# Fitting a nanobody to the acetolactate synthase small subunit

The starting design is a nanobody that lays all three of its binding loops, the CDRs, against a mostly helical face of the acetolactate synthase small subunit from Methanopyri. Every structure and outcome here is a computed prediction, not a laboratory measurement.

Target: MLVKGGCELSKRRVLSVLVKDRPGVMQRVSGLFRRRGFNIDSIAEGPSEREGLARMTLTVKGNEQTIEQVVKQLNKLVDVIKVSELDPERTVERQLALVKIRTKDRARAAELARAAGAEVVDVGRETITVEIVGEPQDVESLLELMKDIGNIVEIARTGIVAMERET

Starting design: EVQLVESGGGLVQPGGSLRLSCTASGMISNIYVMGWYRQAPGNQRELAATILGGTLTRYADSVKGRFTISRDKNTVYLQMNSLKPEDTAVYYCHLLASSRSSGLELYWGQGTQVTVSS

Structure prediction before any mutation:
């Protein structure tokens, strides 16, 4: 019996995907997800530790069958070298956000933002810009708090990067 | 009104331990950050440790590995181990919270003296 009360049928899984570092790889991965209707929450990509290879960090939601299908379909792509499912109990996850906030009192807004744990990285004539770094849920909490500090003008955020812990 | 009740300070020998606590009460809608700032005589108040929610911690470099912050609902604790004379300061409970009457504000405790004598 599947558990009542919400989200037990839907799982969140983080995948580390080593790919050839060439134009079009992101489009092919995105196209696969679009064609199959896979629910993707986040993509982050950058050069990897291996020459000529990039690493994509994908956050996927679905039931266990859907997640298995995502892994199988990714492995069929010619540019994909390796797909690793990260252990949710042993994974470090990070996201960065920059938030521009309009405020009448920049000194006060900066004080509140710093008290929340954000870093002030720019002060404009009627705005401050703050940096938030942390686990995805903490970034979400801090973004909500920024709405209470001033008027959000712009948010720029990364995808989630992730790596399994040794300990 | 929001009230902060602090406890746990005192006099301790170098290498000793103290545990500070601070409980927030009153008409609080949400508590976002709880923590401790400290101020030695003649110095500016500086962050010692804070916690956002119940999990995201931030420490001054000078206390990392020796101090541990934790939170249980409206109470924050600071476990201070391996205390040094330079940890001598007044420790102020610090709260970033919204109240039913005043919206988002910073609140400060009255301060708790910690003295590490050599």
């Amino acid at each position: 019996m599947l558990v009542k009360g919400g989200c037990e049928l839907s799982k969140r899984r983080v995948l580390s995907v080593l790919v050839k570092d060439r134009p079009g790889v992101m489009q092919r991965v995105s196209g696969l997800f679009r064609r199959r209707g896979f629910n993707i929450d986040s993509i982050a990509e950058g050069p990897s530790e291996r020459e000529g290879l990039a690493r994509m960090t994908l956050t996927v939601k679905g039931n266990e069958q859907t997640i298995e299908q995502v892994v199988k379909q990714l492995n069929k792509l010619v540019d994909v070298i390796k797909v690793s499912e990260l252990d949710p109990e042993r994974t470090v996850e990070r996201q960065l956000a920059l938030v521009k906030i309009r405020t009448k009192d920049r000194a006060r807004a900066a004080e509140l933002a710093r008290a929340a744990g954000a870093e002030v990285v720019d002060v404009g004539r009627e705005t401050i810009t703050v940096e938030i770094v942390g686990e995805p849920q903490d970034v979400e909490s801090l973004l909500e708090l920024m709405k209470d500090i001033g008027n959000i003008v712009e948010i720029a955020r990364t995808g989630i990067v992730a790596m399994e812990r040794e300990t | 009104e929001v009230q902060l009740v602090e406890s746990g300070g005192g006099l301790v020998q170098p290498g000793g331990s103290l545990r500070l606590s601070c409980t927030a009460s009153g008409m609080i809608s949400n508590i976002y950050v709880m923590g401790w700032y400290r101020q030695a005589p003649g110095n500016q108040r500086e962050l010692a440790a804070t916690i956002l929610g119940g999990t995201l911690t931030r420490y001054a470099d000078s206390v990392k590995g020796r101090f541990t912050i934790s939170r249980d609902k409206n109470t924050v604790y600071l476990q201070m181990n391996s205390l040094k004379p330079e940890d001598t300061a007044v420790y102020y409970c610090h709260l970033l919270a919204s109240s039913r009457s005043s919206g988002l504000e910073l609140y400060w405790g009255q301060g708790t003296q910690v003295t590490v004598s050599s």

Numbering runs sequentially along each chain, without an antibody scheme. Among the residues discussed, those numbered up to 106 are the binder's, and those from 108 onward are the target's.

In CDR1, Tyr32 rests on Leu145 and hydrogen-bonds to Asp148, while Val33 meets Ala116. CDR2 sets Leu52 against Leu142 and Leu56 against Asp138. In CDR3, His94 and Leu96 cover Ala115, Leu104 lies on Leu145 and Asp148, Glu105 pairs with Arg108, and Leu106 spans Glu111, Leu112 and Ala115. Each new design is built on and compared with the best so far, called the reference.

## The helical face

What happens with p.Tyr32Phe + p.Leu106His? Predicted binding is reduced, and the start remains the reference. Phe32 still covers Leu145 but lacks the hydroxyl that bonded to Asp148. His106 gains a hydrogen bond to Glu111 and leaves Ala115. Either change could be responsible.

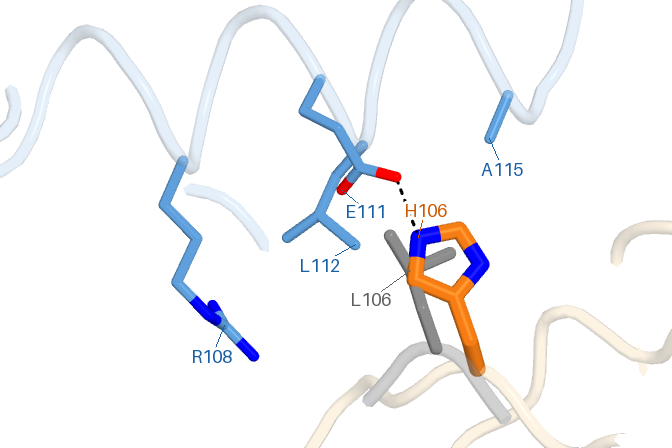
The change p.Leu106His, with the old side chain gray, the new one orange, and target residues Arg108, Glu111, Leu112 and Ala115 blue. Only one of the repeated predictions is pictured each time, with dashes for its possible hydrogen bonds; the text counts only contacts that most of the models share.

How does p.Leu52Ala + p.Ser98Lys fare? It is predicted to improve binding and becomes the reference. Ala52 gives up Leu142 and only grazes Asp138. In CDR3, where Ser98 had no lasting partner, Lys98 forms a salt bridge with Asp148. That charge pairing plausibly helps, although the two changes are not tested apart.

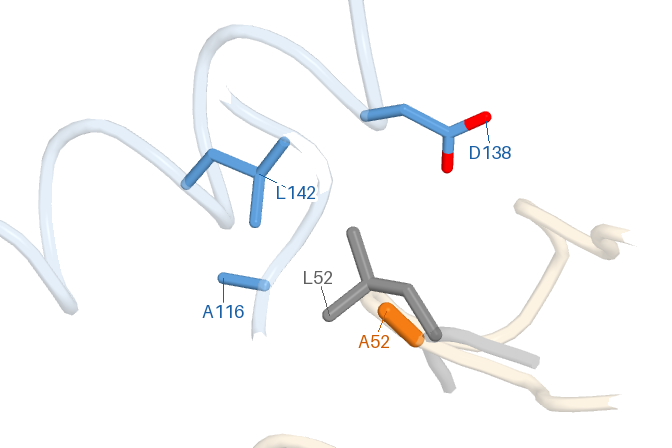
The change p.Leu52Ala beside target Ala116, Asp138 and Leu142.

And p.Leu104Tyr + p.Leu106Asn? This pair is predicted to destabilize the complex greatly and is dropped. Tyr104 touches the same residues as the leucine, but Asn106 leaves Glu111 and hardly reaches Leu112, and the Glu105–Arg108 bridge disappears. A polar amide may be a poor cover for Leu112, though the bulkier tyrosine could also matter.

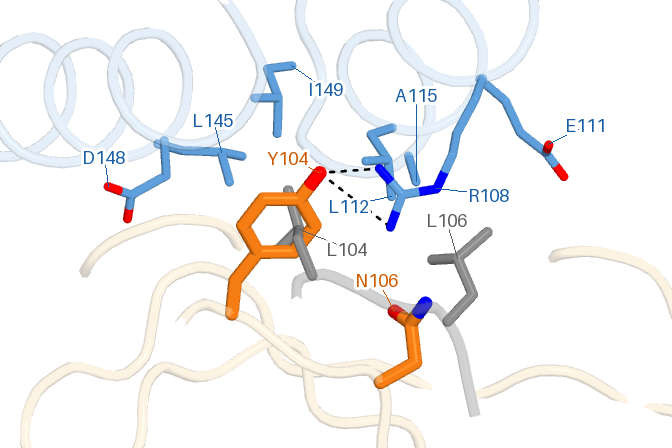
The changes p.Leu104Tyr + p.Leu106Asn among target Glu111, Leu112, Leu145, Asp148 and Ile149.

## Around Gly117 and Ser141

What follows from p.Arg58Asn + p.Lys98Ile? The design underperforms in silico, so the reference stands. In CDR2, Asn58 loses the arginine's contact with Gly117, and uncharged Ile98 cannot keep the salt bridge to Asp148.

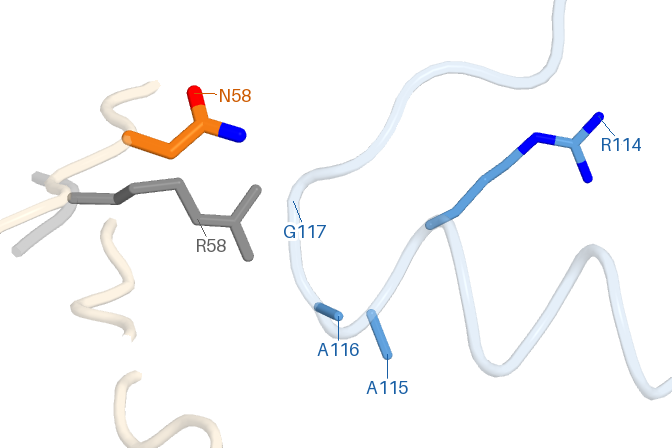
The change p.Arg58Asn near target Arg114 through Gly117.

What about p.Arg58Trp alone? It is expected to hurt and is set aside. Tryptophan finds no stable contact where arginine lay against Gly117, perhaps because a broad, rigid ring adapts poorly to this loop.

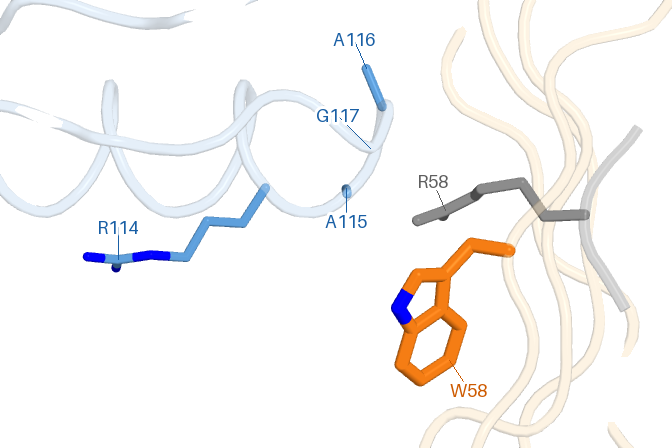
The change p.Arg58Trp near target Arg114 through Gly117.

What does p.Asn30Arg do in CDR1? Predicted binding is improved, and the change is carried forward. Asn30 had no regular partner, whereas the longer Arg30 hydrogen-bonds to Ser141, and nearby Tyr32 now also leans on Glu144. Reach and positive charge probably both suit this acidic helix.

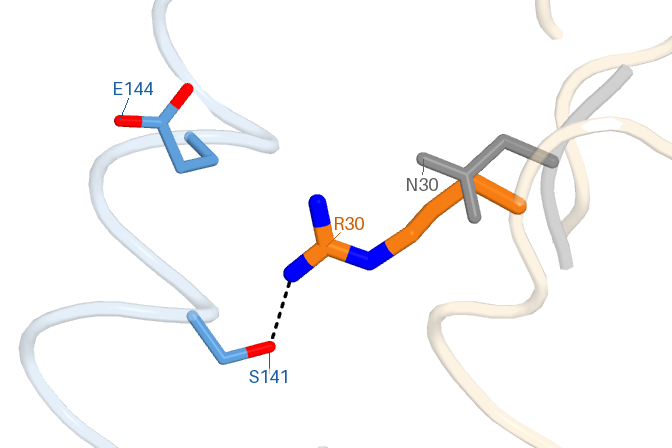
The change p.Asn30Arg with target Ser141 and Glu144.

Where does p.Leu56Pro + p.Arg58Lys lead? It is predicted to impair binding severely and is discarded. Leu56 held Asp138 through both side-chain contact and a backbone hydrogen bond. Proline, which has no backbone NH and restricts the loop, keeps neither. Lys58 also loses the arginine's bond to the Arg114 backbone, so the blame may be shared.

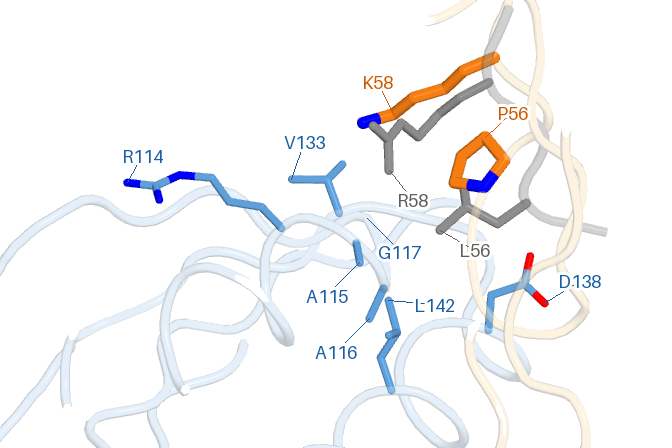
The changes p.Leu56Pro + p.Arg58Lys with target Arg114, Gly117, Asp138 and Leu142.

## The hydrophobic patch and its acidic border

What would you expect of p.Val33Thr + p.Leu104Val? Predicted binding is sharply reduced, and neither change is kept. The more polar Thr33 only brushes Ala115 and Ala116, while the shorter Val104 no longer reaches Ile149. Both plausibly loosen the hydrophobic fit.

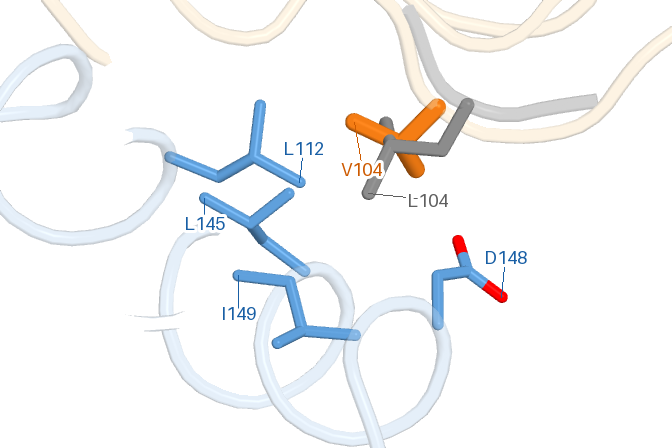
The change p.Leu104Val against target Leu112, Leu145, Asp148 and Ile149.

How about p.Tyr32Ser? It underperforms badly in silico, so tyrosine stays. Serine still touches Leu145 but loses Glu144 and the hydrogen bond to Asp148, and Arg30 switches from Ser141 to Asp148. A hydroxyl is apparently not enough without the ring that positions it and covers the helix.

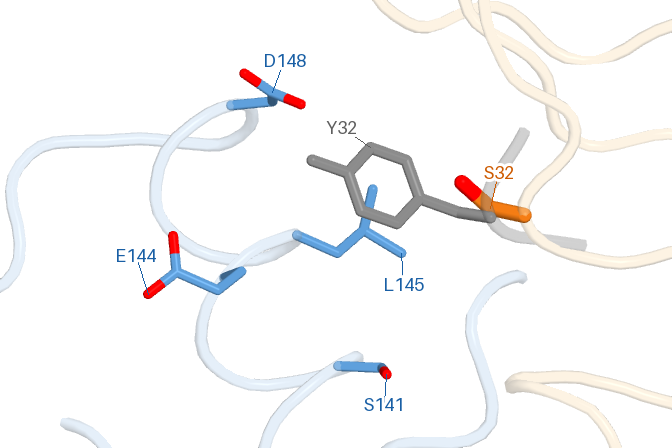
The change p.Tyr32Ser beside target Ser141, Glu144, Leu145 and Asp148.

What comes of p.Val33Pro + p.Thr55Arg? The pair is predicted to destabilize the complex and is left behind. Pro33 keeps Ala116 and adds Leu145, but neighboring Tyr32 loses its bond to Asp148. In CDR2, Arg55 forfeits threonine's hydrogen bonds to Glu135 and Asp138 and lands near the target's Arg165, where repulsion is likely.

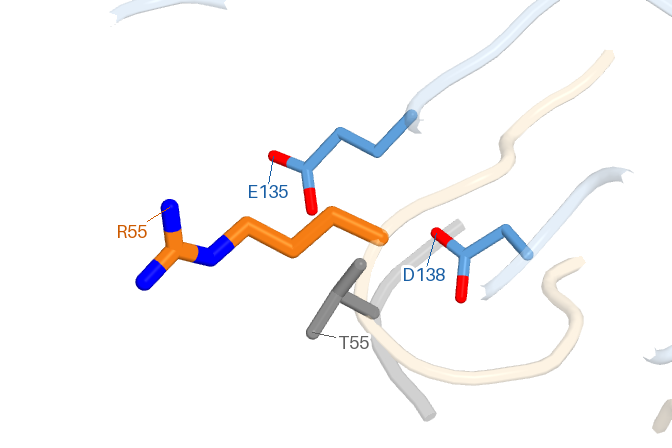
The change p.Thr55Arg with target Glu135 and Asp138.

What is the effect of p.Leu96Phe? It is expected to hurt, and the reference holds. The ring adds Ala115 and Ala116 to leucine's contacts with Leu112 and Leu145, yet the Arg30–Ser141 and Leu56–Asp138 hydrogen bonds vanish. Extra bulk in the center may displace the edges.

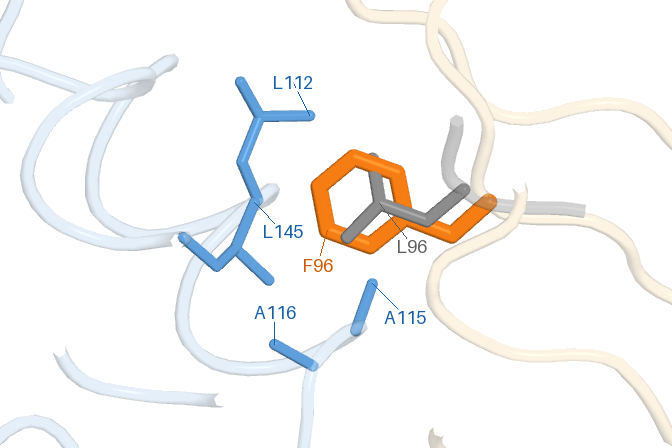
The change p.Leu96Phe among target Leu112, Ala115, Ala116 and Leu145.

How does p.Leu56Arg compare? Predicted binding is reduced, so leucine remains. Arginine gains a salt bridge to Asp138, but the backbone bond from position 56 and a bond from Thr55 to that aspartate are lost. The new charge pair seems not to repay the network it disrupts.

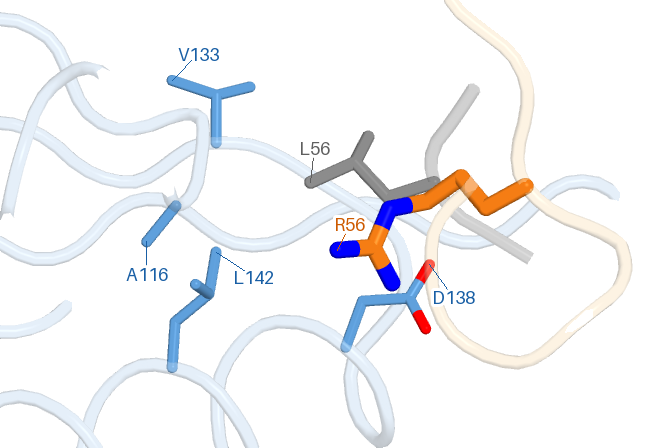
The change p.Leu56Arg near target Ala116, Val133, Asp138 and Leu142.

And p.Val33Ile, which adds one carbon? It is predicted to impair binding greatly and is not adopted. Isoleucine sits on Ala116 as valine did, while Arg30 parts from Ser141 and Tyr32 from Glu144. Crowding is a reasonable guess, although the contacts do not fully explain so large an effect.

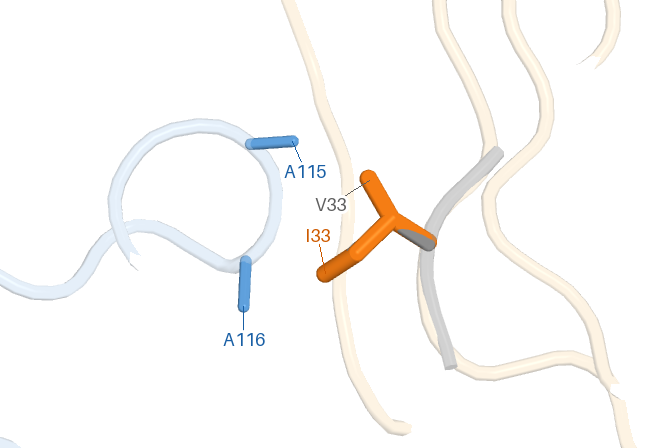
The change p.Val33Ile facing target Ala115 and Ala116.

## Along the stretch from Arg114 to Gly117

What happens with p.Val33Ala + p.Arg58Asn? Predicted binding is essentially unchanged, and the reference stays. Ala33 still meets Ala116. Asn58 trades a hydrogen bond to the Arg114 backbone for one to that of Gly117, and His94 gains one to the Ala115 backbone.

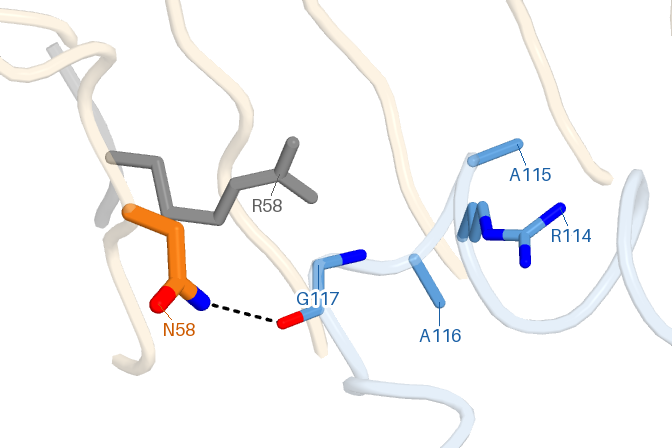
The change p.Arg58Asn beside target Arg114 through Gly117.

What of p.Arg58Met? It performs about equally in silico and is not taken up. Methionine keeps the Gly117 contact without bonding to Arg114, suggesting that neither this bond nor the charge is essential.

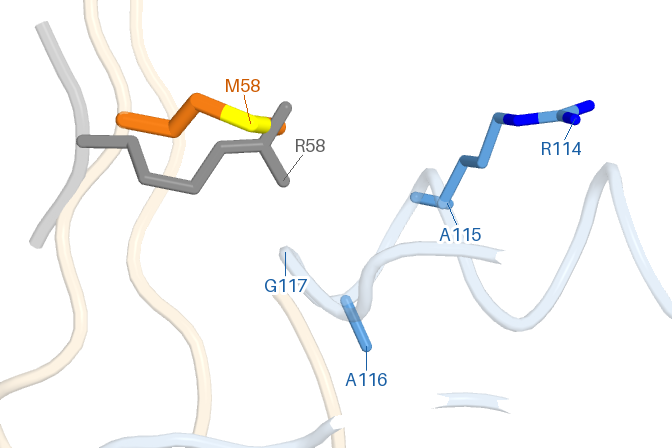
The change p.Arg58Met beside target Arg114 through Gly117.

How does p.Thr55Gly + p.Arg58Asn turn out? It is predicted to destabilize the complex strongly and is dropped. Neither new residue holds on to the target, and the hydrogen bonds from positions 55 and 56 to Asp138 are gone. Since Asn58 was tolerated alongside Ala33, losing threonine is the likelier cause.

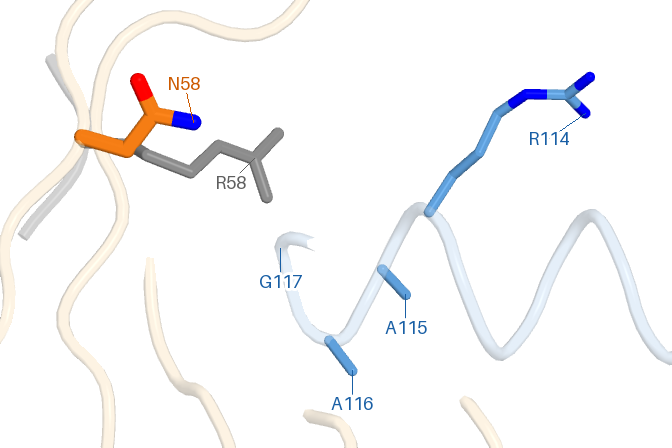
The change p.Arg58Asn with target Arg114 through Gly117.

What would you expect of p.Val33Ala + p.Leu96Val? The pair is predicted to improve binding and becomes the reference. Ala33 keeps Ala116, and Val96 keeps Leu145 while exchanging Leu112 for Ala115. Framework Tyr37 now touches Ala115, Thr50 bonds to that residue's backbone, and Arg30 bridges to Glu144, although the Glu105–Arg108 bridge is lost. Smaller central side chains may let the surfaces settle closer, but neither change earns the credit alone.

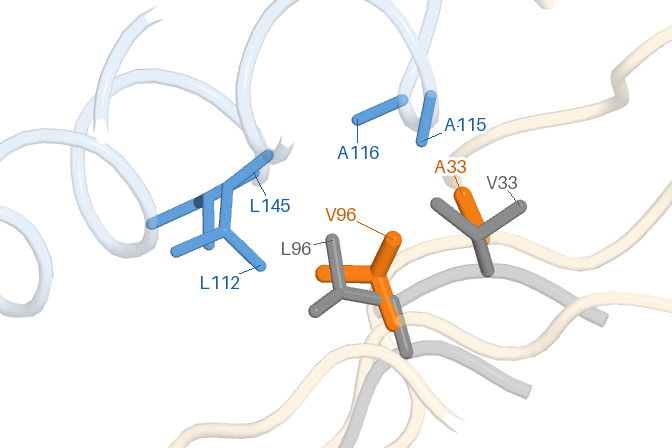
The changes p.Val33Ala + p.Leu96Val against target Leu112, Ala115, Ala116 and Leu145.

What does p.Arg58Lys + p.Arg100Pro do? Predicted binding stays about level, leaving the reference in place. Lys58 still touches Gly117 without arginine's bond to its backbone, and position 100 in CDR3 has no persistent contact before or after.

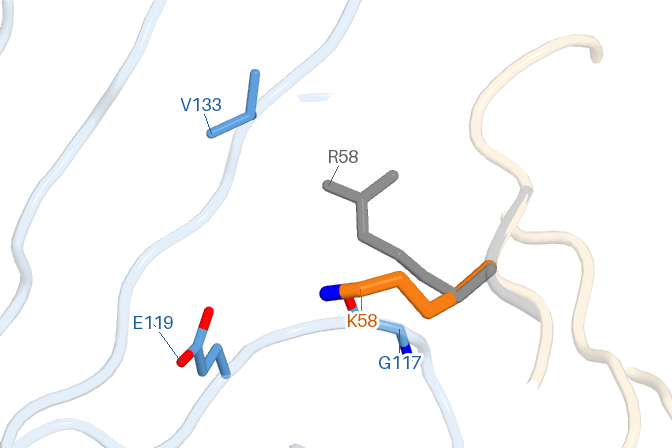
The change p.Arg58Lys near target Gly117, Glu119 and Val133.

## The interface as a whole

The best design carries p.Asn30Arg + p.Val33Ala + p.Leu52Ala + p.Leu96Val + p.Ser98Lys. It far outperforms the start in silico, and its interface is modelled with confidence.

Final design: EVQLVESGGGLVQPGGSLRLSCTASGMISRIYAMGWYRQAPGNQRELAATIAGGTLTRYADSVKGRFTISRDKNTVYLQMNSLKPEDTAVYYCHLVAKSRSSGLELYWGQGTQVTVSS

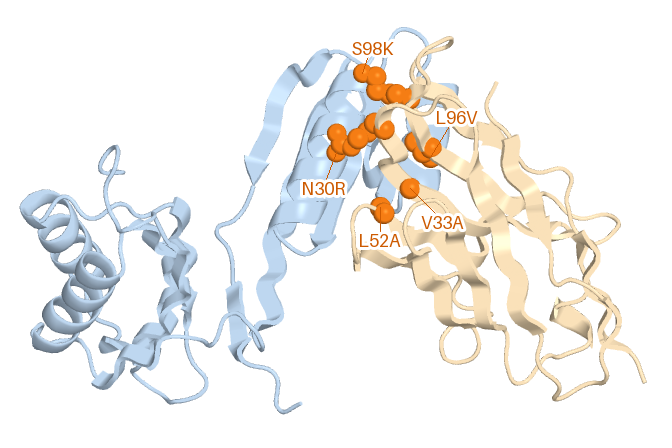
The whole final complex, with the target pale blue, the binder pale orange, and side chains that differ from the start as orange spheres.

So what does this target want? Over Ala115, Ala116 and Leu145, the predictions favor compact nonpolar side chains, here Ala33 with Val96, flanked by leucines at 104 and 106. Along the acidic helix they favor Tyr32, for both its ring and its hydroxyl, and long positive side chains at 30 and 98, the latter introduced together with Ala52. At Glu135 and Asp138 they favor the hydrogen bonds of Thr55 and the Leu56 backbone. Position 58 is more permissive, accepting methionine and, in some combinations, lysine or asparagine.

The predictions argue against added bulk at 33 or 96, tryptophan at 58, serine at 32, and anything that disturbs the hold on Asp138. Polar residues at 106 also look unfavorable, though they appear only in paired changes.